Scientist: The target is a bacterial type II toxin-antitoxin system HicB family antitoxin: MIKIEIYHDGEFYCARCIDDLDIFSQGKTLDEVVKNIKEAIILYFEDEPSDLAGFDRNPSIFSMMDLGEVHV

The starting nanobody, numbered sequentially like the target, is: DVQLVESGGGLVQPGGSLRLSCAASGRDFSRDIMGWFRQAPGKAREFVVAIWYNGDTLDAVSLEGRFTISRDNAKNTVYLQINSLRPEDTAVYYCASFERPYGVNPRDLDEADYWGQGTLVTVSS

In silico complex, binder last:
Amino acid sequence: MIKIEIYHDGEFYCARCIDDLDIFSQGKTLDEVVKNIKEAIILYFEDEPSDLAGFDRNPSIFSMMDLGEVHV
Amino acid sequence: DVQLVESGGGLVQPGGSLRLSCAASGRDFSRDIMGWFRQAPGKAREFVVAIWYNGDTLDAVSLEGRFTISRDNAKNTVYLQINSLRPEDTAVYYCASFERPYGVNPRDLDEADYWGQGTLVTVSS
């Protein structure tokens, strides 16, 4: 299972891996960032296939989203 | 030796258009994220636009879509089309490259692997 944090940085939605994998992407919408992080993961494992050995045959993605502050 | 060389800067009038070029050499840039940054006098260098290997682009929201990036991998060249020029667009424009298309934020200037020396765009009334 690949663990991804999704957050908005004030301008764009961002996604980064919270494991020791150096994976990041962004997008203007949530749909875009979800698409883009999946593409980034594929490119990462094309370059680093040995890192895939720490996951199941086809790694699933789990994501947490930082919804930002609420003013109370 | 890796080299990025910007060109096409100059003096233009408000409302005009300008096309900048960035010639890249010294390695294979076909998978790099390529980007444009700018630095106005007395200001910090700021993100303008980036392009991925697959042609996807991301532009700074504050620039209202007036800045269009394109790339020609056969020529190892990246272009910046600037339309509807305003005096606040006066800046030195820098080309940058990011070697890892999956592990970097191309809006963060500290993550760029290579920089050009810049080309000056002056917009005068």

Colleague: All structures and outcomes here come from computation, and none has been measured.

Scientist: What does Y102F+G103N do? In the binder's CDR3, Tyr102 lies against the target's Ala40, Leu43, Tyr44 and Asp47, hydrogen-bonds to Asp47, and pairs backbone to backbone with Phe24. Its neighbour Gly103 grazes the target's Asp22, Ile23 and Phe24.

Colleague: Predicted binding is weaker, and the mutant has no reliable placement on the target. Losing the hydroxyl may cost the bond to Asp47, or asparagine may crowd the loop, but the two mutations can't be separated.

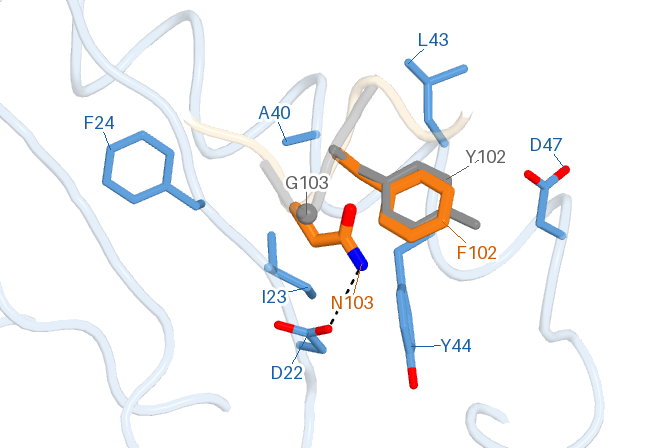
Y102F+G103N near the target's Phe24, Leu43, Tyr44 and Asp47, with old side chains gray, new ones orange and target residues blue. These views use one predicted model apiece and draw its polar contacts as dashes; the text goes by what most predictions agree on, which may be fewer bonds.

Scientist: And R107Y? Arg107, also in CDR3, forms a salt bridge with the target's Asp9, rests on Phe12 and hydrogen-bonds to Gln26.

Colleague: It is predicted to diminish binding, leaving the binder's position uncertain. A rigid ring may fit poorly where a flexible side chain lay. The starting design remains the incumbent.

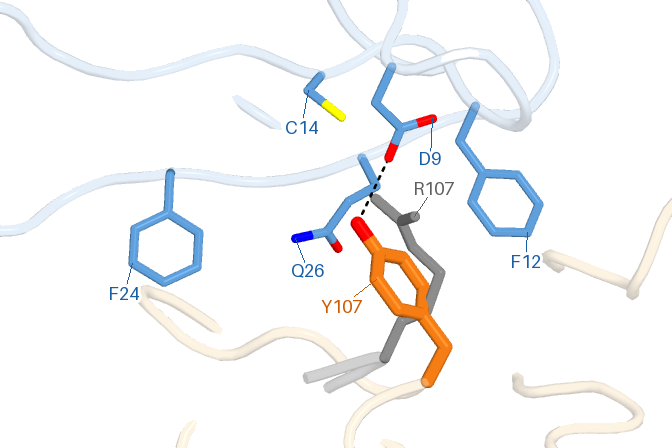
R107Y beside the target's Asp9, Phe12 and Gln26.

Scientist: What about Y53K in CDR2, where Tyr53 leans on the target's Leu43?

Colleague: Predicted affinity is higher, so this becomes the incumbent. Lys53 still touches Leu43, and the binder's Arg31 now does too. The binder's Asn54 gains hydrogen bonds to the target's Asn36 and Glu39, and its Asp56 no longer sits close to the like charge of Glu39. The binder does give up Asp59's salt bridge to the target's Lys28 and Val61's backbone bond to Glu11. A slimmer, positive residue probably lets CDR2 settle against this acidic helix.

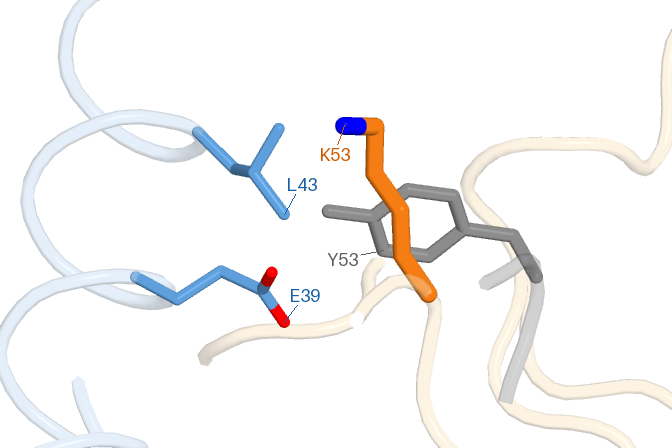
Y53K with the target's Glu39 and Leu43.

Scientist: With Lys53 in place, how does Y102R fare? It replaces the ring lying between the target's Phe24 and the helix bearing Leu43 and Asp47.

Colleague: Predicted binding is much weaker, and no dependable complex emerges. Arginine could in principle pair with Asp47, but that apparently can't replace a ring's packing in a largely hydrophobic site.

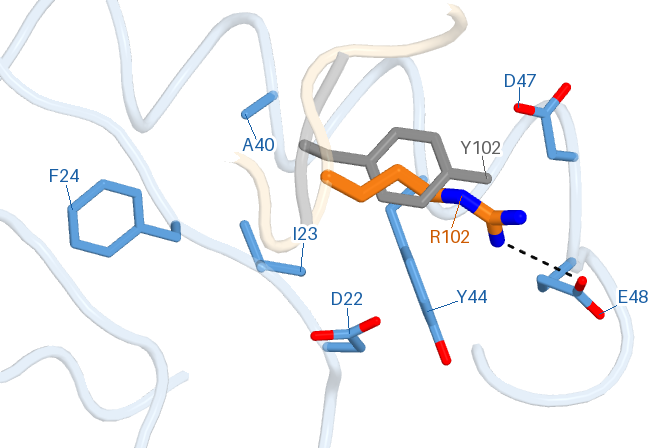
R102's surroundings in Y102R, including the target's Phe24, Tyr44 and Asp47.

Scientist: R100K keeps a positive charge in CDR3, where Arg100 forms a salt bridge with the target's Asp22. Does the swap matter?

Colleague: It is predicted to be harmless, with no gain either, so the incumbent stays. Lys100 makes no lasting contact with the target, which suggests the bridge contributes little.

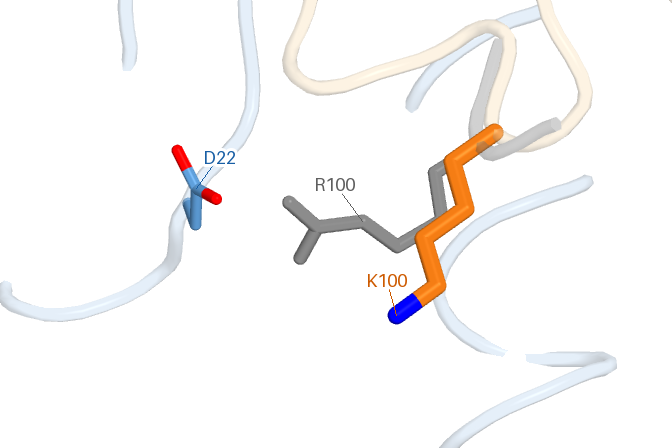
R100K and the target's Asp22.

Scientist: What if Y102N puts a small amide where the tyrosine meets the target's Ala40, Leu43, Tyr44 and Asp47?

Colleague: That is expected to hurt badly, and the mutant can't be positioned with confidence. Asparagine is probably too short and polar to fill the site.

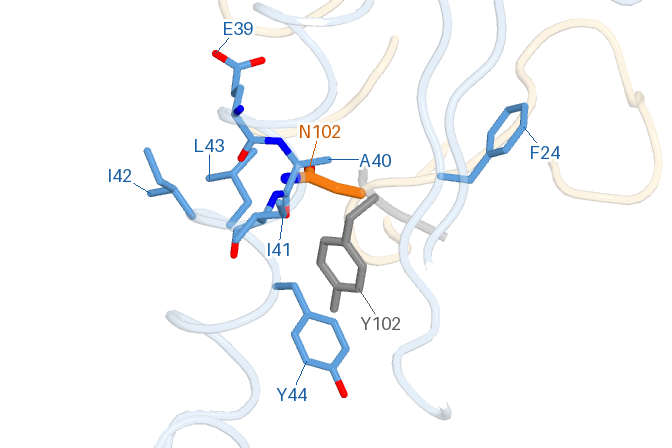
Y102N laid onto the earlier design's pose, near the target's Phe24, Ala40, Leu43 and Tyr44.

Scientist: Take R31Y+R107T. In the incumbent, Arg31 of CDR1 touches the target's Leu43 and forms salt bridges with Glu46 and Asp47. Arg107 pairs with the target's Asp9 and Glu11, besides contacting Phe12 and Gln26.

Colleague: Predicted affinity is far lower, with no trustworthy binding arrangement. Removing positive charge opposite two acidic patches is a plausible cause, though neither mutation can be blamed individually.

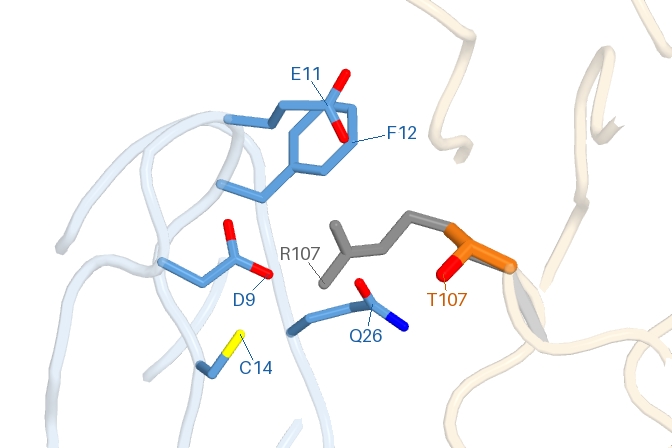
R107T from the double mutant, laid onto the earlier design's pose, by the target's Asp9, Glu11, Phe12 and Gln26.

Scientist: And R107N alone, at that same spot facing the target's Asp9, Glu11, Phe12 and Gln26?

Colleague: Predicted binding is about the same, and we keep the incumbent. Of those partners, Asn107 retains only Phe12. The binder's Trp52 picks up the target's Asn36, while its Arg100 lets go of Asp22. So the charge at 107 looks dispensable here, and tyrosine's trouble may have been its shape.

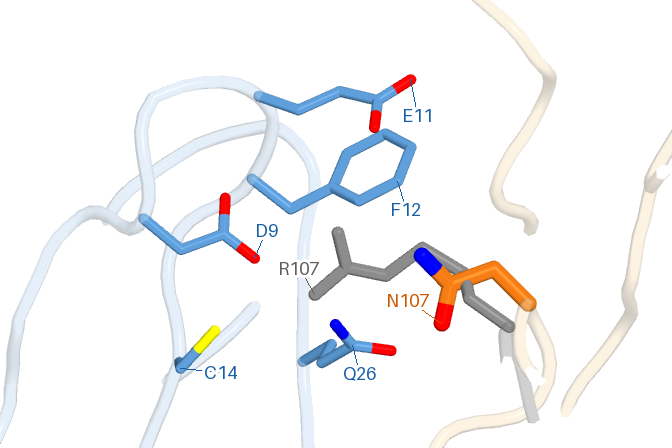
R107N facing the target's Asp9, Glu11, Phe12 and Gln26.

Scientist: How about Y102K, with lysine taking over the tyrosine's place against the target's Phe24, Leu43, Tyr44 and Asp47?

Colleague: It is predicted to be very harmful, and the binder finds no convincing seat. As with arginine, a flexible charged chain seems a poor substitute for a flat ring with a hydroxyl at its tip.

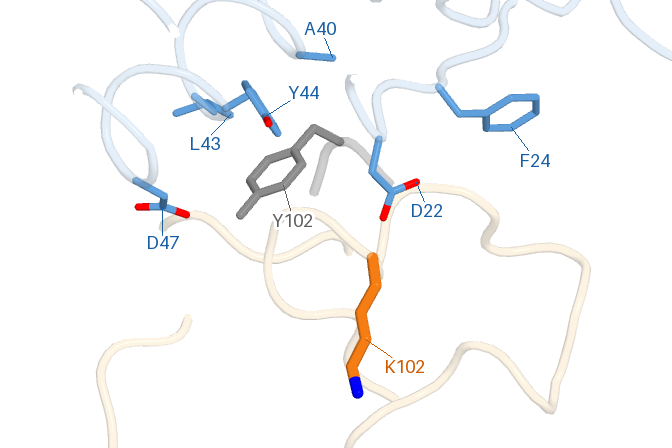
Y102K laid onto the earlier design's pose, among the target's Phe24, Ala40, Leu43, Tyr44 and Asp47.

Scientist: Back in CDR2, Leu58 covers the target's Phe12, Gln26, Gly27 and Lys28. What follows from L58D?

Colleague: Predicted affinity is lower. Asp58 still touches Phe12 and Gly27 and hydrogen-bonds to Gln26, but it sits near the target's negative Glu32. Elsewhere in the binder, Asp59 regains its bridge to Lys28 and Arg107 packs against Gln26, while Asn105 loses its bond to Gln26. Repulsion and poorer hydrophobic cover probably outweigh the gains.

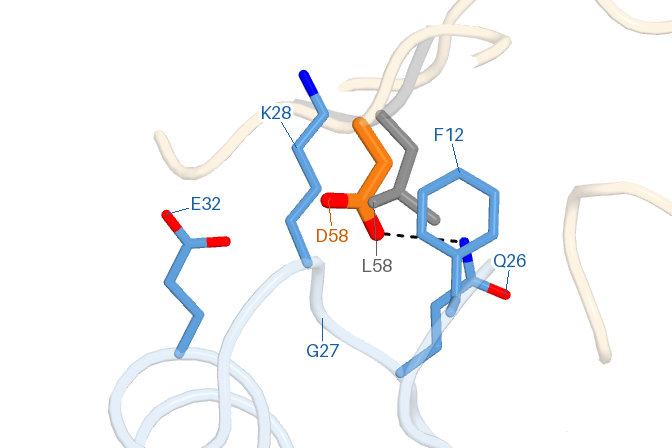
L58D with the target's Phe12, Gln26, Gly27, Lys28 and Glu32.

Scientist: What does G103I do, given that Gly103 only brushes the target's Asp22 and Phe24?

Colleague: It is expected to hurt. Ile103 presses against Asp22, and the binder's Arg100 loses its bridge there. That bridge seemed expendable before, so the likelier problem is a bulky, greasy group beside a carboxylate, or strain in the loop.

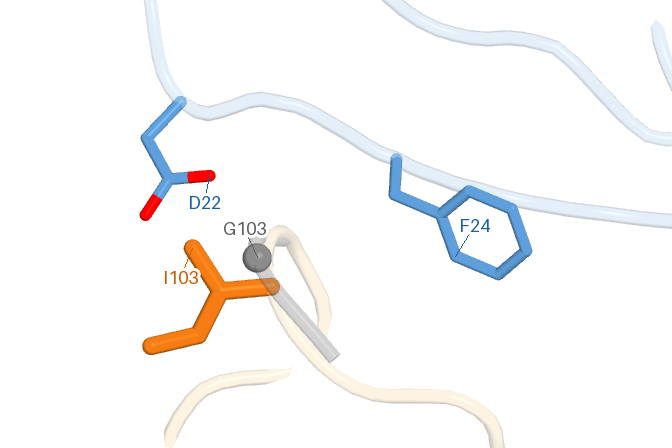
G103I next to the target's Asp22 and Phe24.

Scientist: And D56Y in CDR2? Asp56 has a salt bridge with the target's Lys35 and touches Asn36.

Colleague: This one is predicted to boost binding and takes over as the incumbent. Tyr56 spreads across the target's Gly27, Glu32 and Asn36, hydrogen-bonding to Glu32 and the backbone of Lys28. The binder's Arg31 gains a bond to the backbone of Leu43, and its Asp59 pairs with Lys28 again. A neutral hydrogen-bond donor seems to suit this mostly acidic neighbourhood better than a carboxylate.

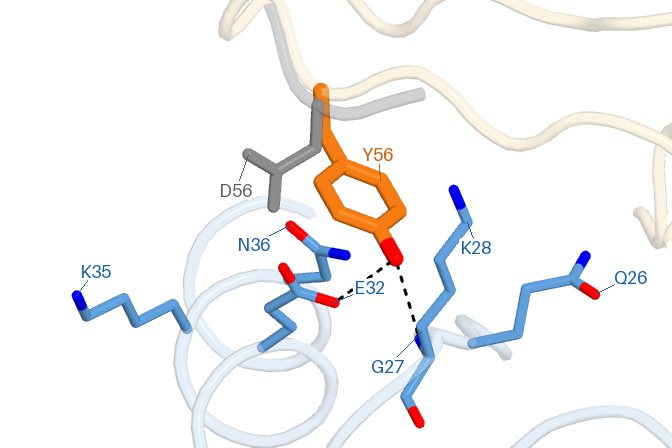
D56Y among the target's Gly27, Lys28, Glu32, Lys35 and Asn36.

Scientist: From there, what about Y56N+D59M? That replaces the ring lying on the target's Gly27, Glu32 and Asn36, along with the CDR2 aspartate paired with Lys28.

Colleague: Predicted binding is stronger, making this the incumbent. Asn56 packs against Glu32 and Asn36, hydrogen-bonding to the former's backbone and to the latter. Met59 merely skims the target's Phe12. The binder's Trp52 gains a hydrogen bond to Ser25 and contact with Asn36, and its Arg31 bridges to Glu46. Lost are Arg31's bond to the Leu43 backbone, Lys53's contact with Leu43 and Arg100's bridge to Asp22. CDR2 may fit more snugly now, but neither mutation can take the credit alone.

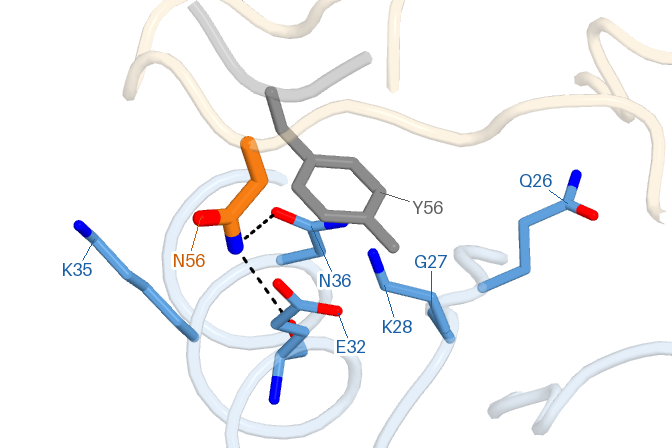
Y56N from the double mutant, near the target's Glu32, Lys35 and Asn36.

Scientist: Does A112V change anything? Ala112 is in CDR3 and has no stable contact with the target.

Colleague: Predicted affinity is essentially unchanged, so the incumbent holds. Val112 stays clear of the target too, presumably leaving the extra bulk nothing to act on.

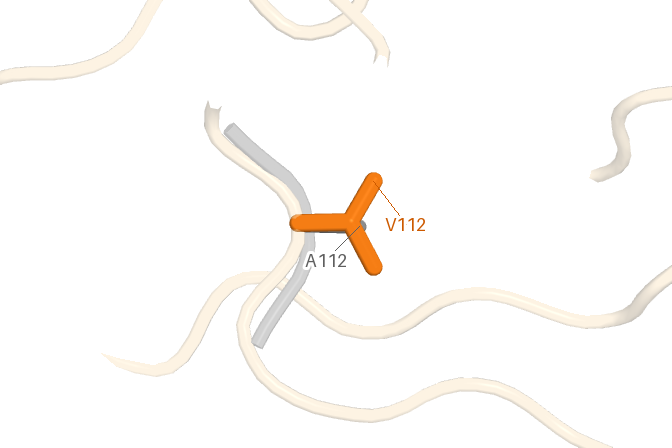
A112V, with no target residue close enough to draw.

Scientist: And L109P, at another CDR3 position that makes no consistent contact?

Colleague: It is predicted to be harmless but offers no advantage. Pro109 doesn't engage the target either, and the loop apparently tolerates its stiffer backbone.

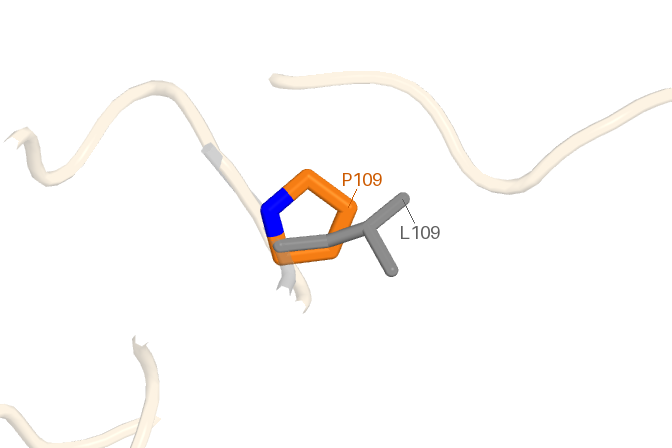
L109P, with no target residue within drawing range.

Scientist: What of G103S, where the glycine lightly touches the target's Asp22 and Phe24?

Colleague: Predicted binding hardly moves, and the incumbent stands. Ser103 makes the same faint contacts. A small polar side chain seems to fit where isoleucine was unwelcome.

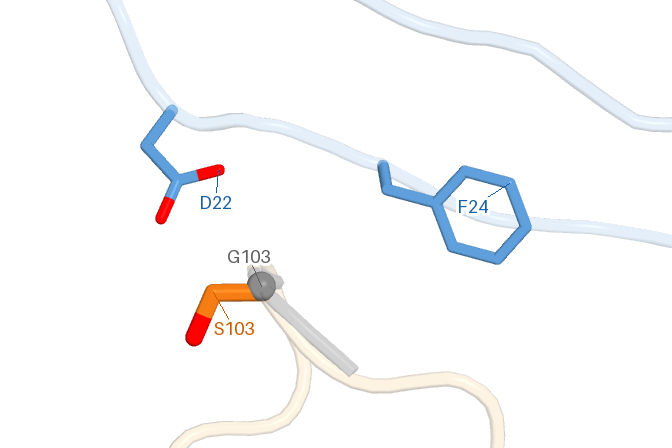
G103S beside the target's Asp22 and Phe24.

Scientist: Which design comes out best overall?

Colleague: The one carrying Y53K+D56N+D59M, all in CDR2. Its predicted binding is far stronger than the starting design's, although the modelled interface is only moderately certain. Its sequence is: DVQLVESGGGLVQPGGSLRLSCAASGRDFSRDIMGWFRQAPGKAREFVVAIWKNGNTLMAVSLEGRFTISRDNAKNTVYLQINSLRPEDTAVYYCASFERPYGVNPRDLDEADYWGQGTLVTVSS

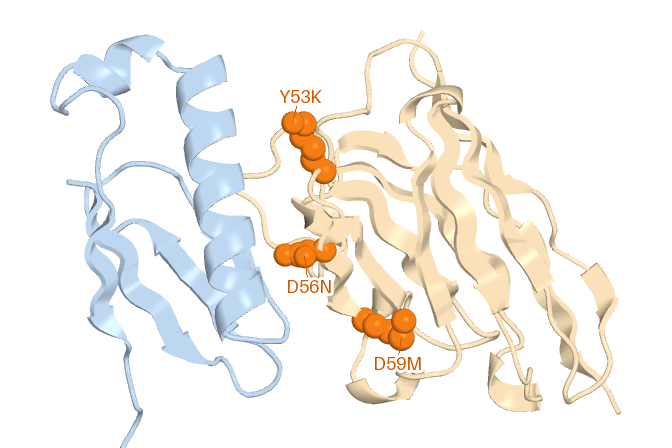
The whole final complex, with the target pale blue, the binder pale orange and side chains that differ from the start as orange spheres.

Scientist: So what does this target want from a binder?

Colleague: Above all, the predictions favor tyrosine at binder position 102, with its backbone paired to the target's Phe24, its ring against Ala40, Leu43 and Tyr44, and a hydrogen bond to Asp47. They also favor hydrophobic Leu58 over the target's Phe12 and neighbouring strand.

Along the target's helix, they favor lysine at 53 near Glu39 and a neutral hydrogen-bonding residue at 56 facing Glu32 and Asn36. The binder's Trp52 and Asn54 add contacts there, and its Arg31 pairs with Glu46 and Asp47, though none of these was changed alone. Position 107 accepts arginine or asparagine against the target's Phe12, and 103 is best kept small. The substitutions at 100, 109 and 112 make little predicted difference.

The predictions argue against charged or small polar replacements at 102, aspartate at 56 or 58, bulk at 103 and tyrosine at 107. Several salt bridges can go at no apparent cost, so the predictions favor preserving close packing and well-placed hydrogen bonds over keeping every charge pair.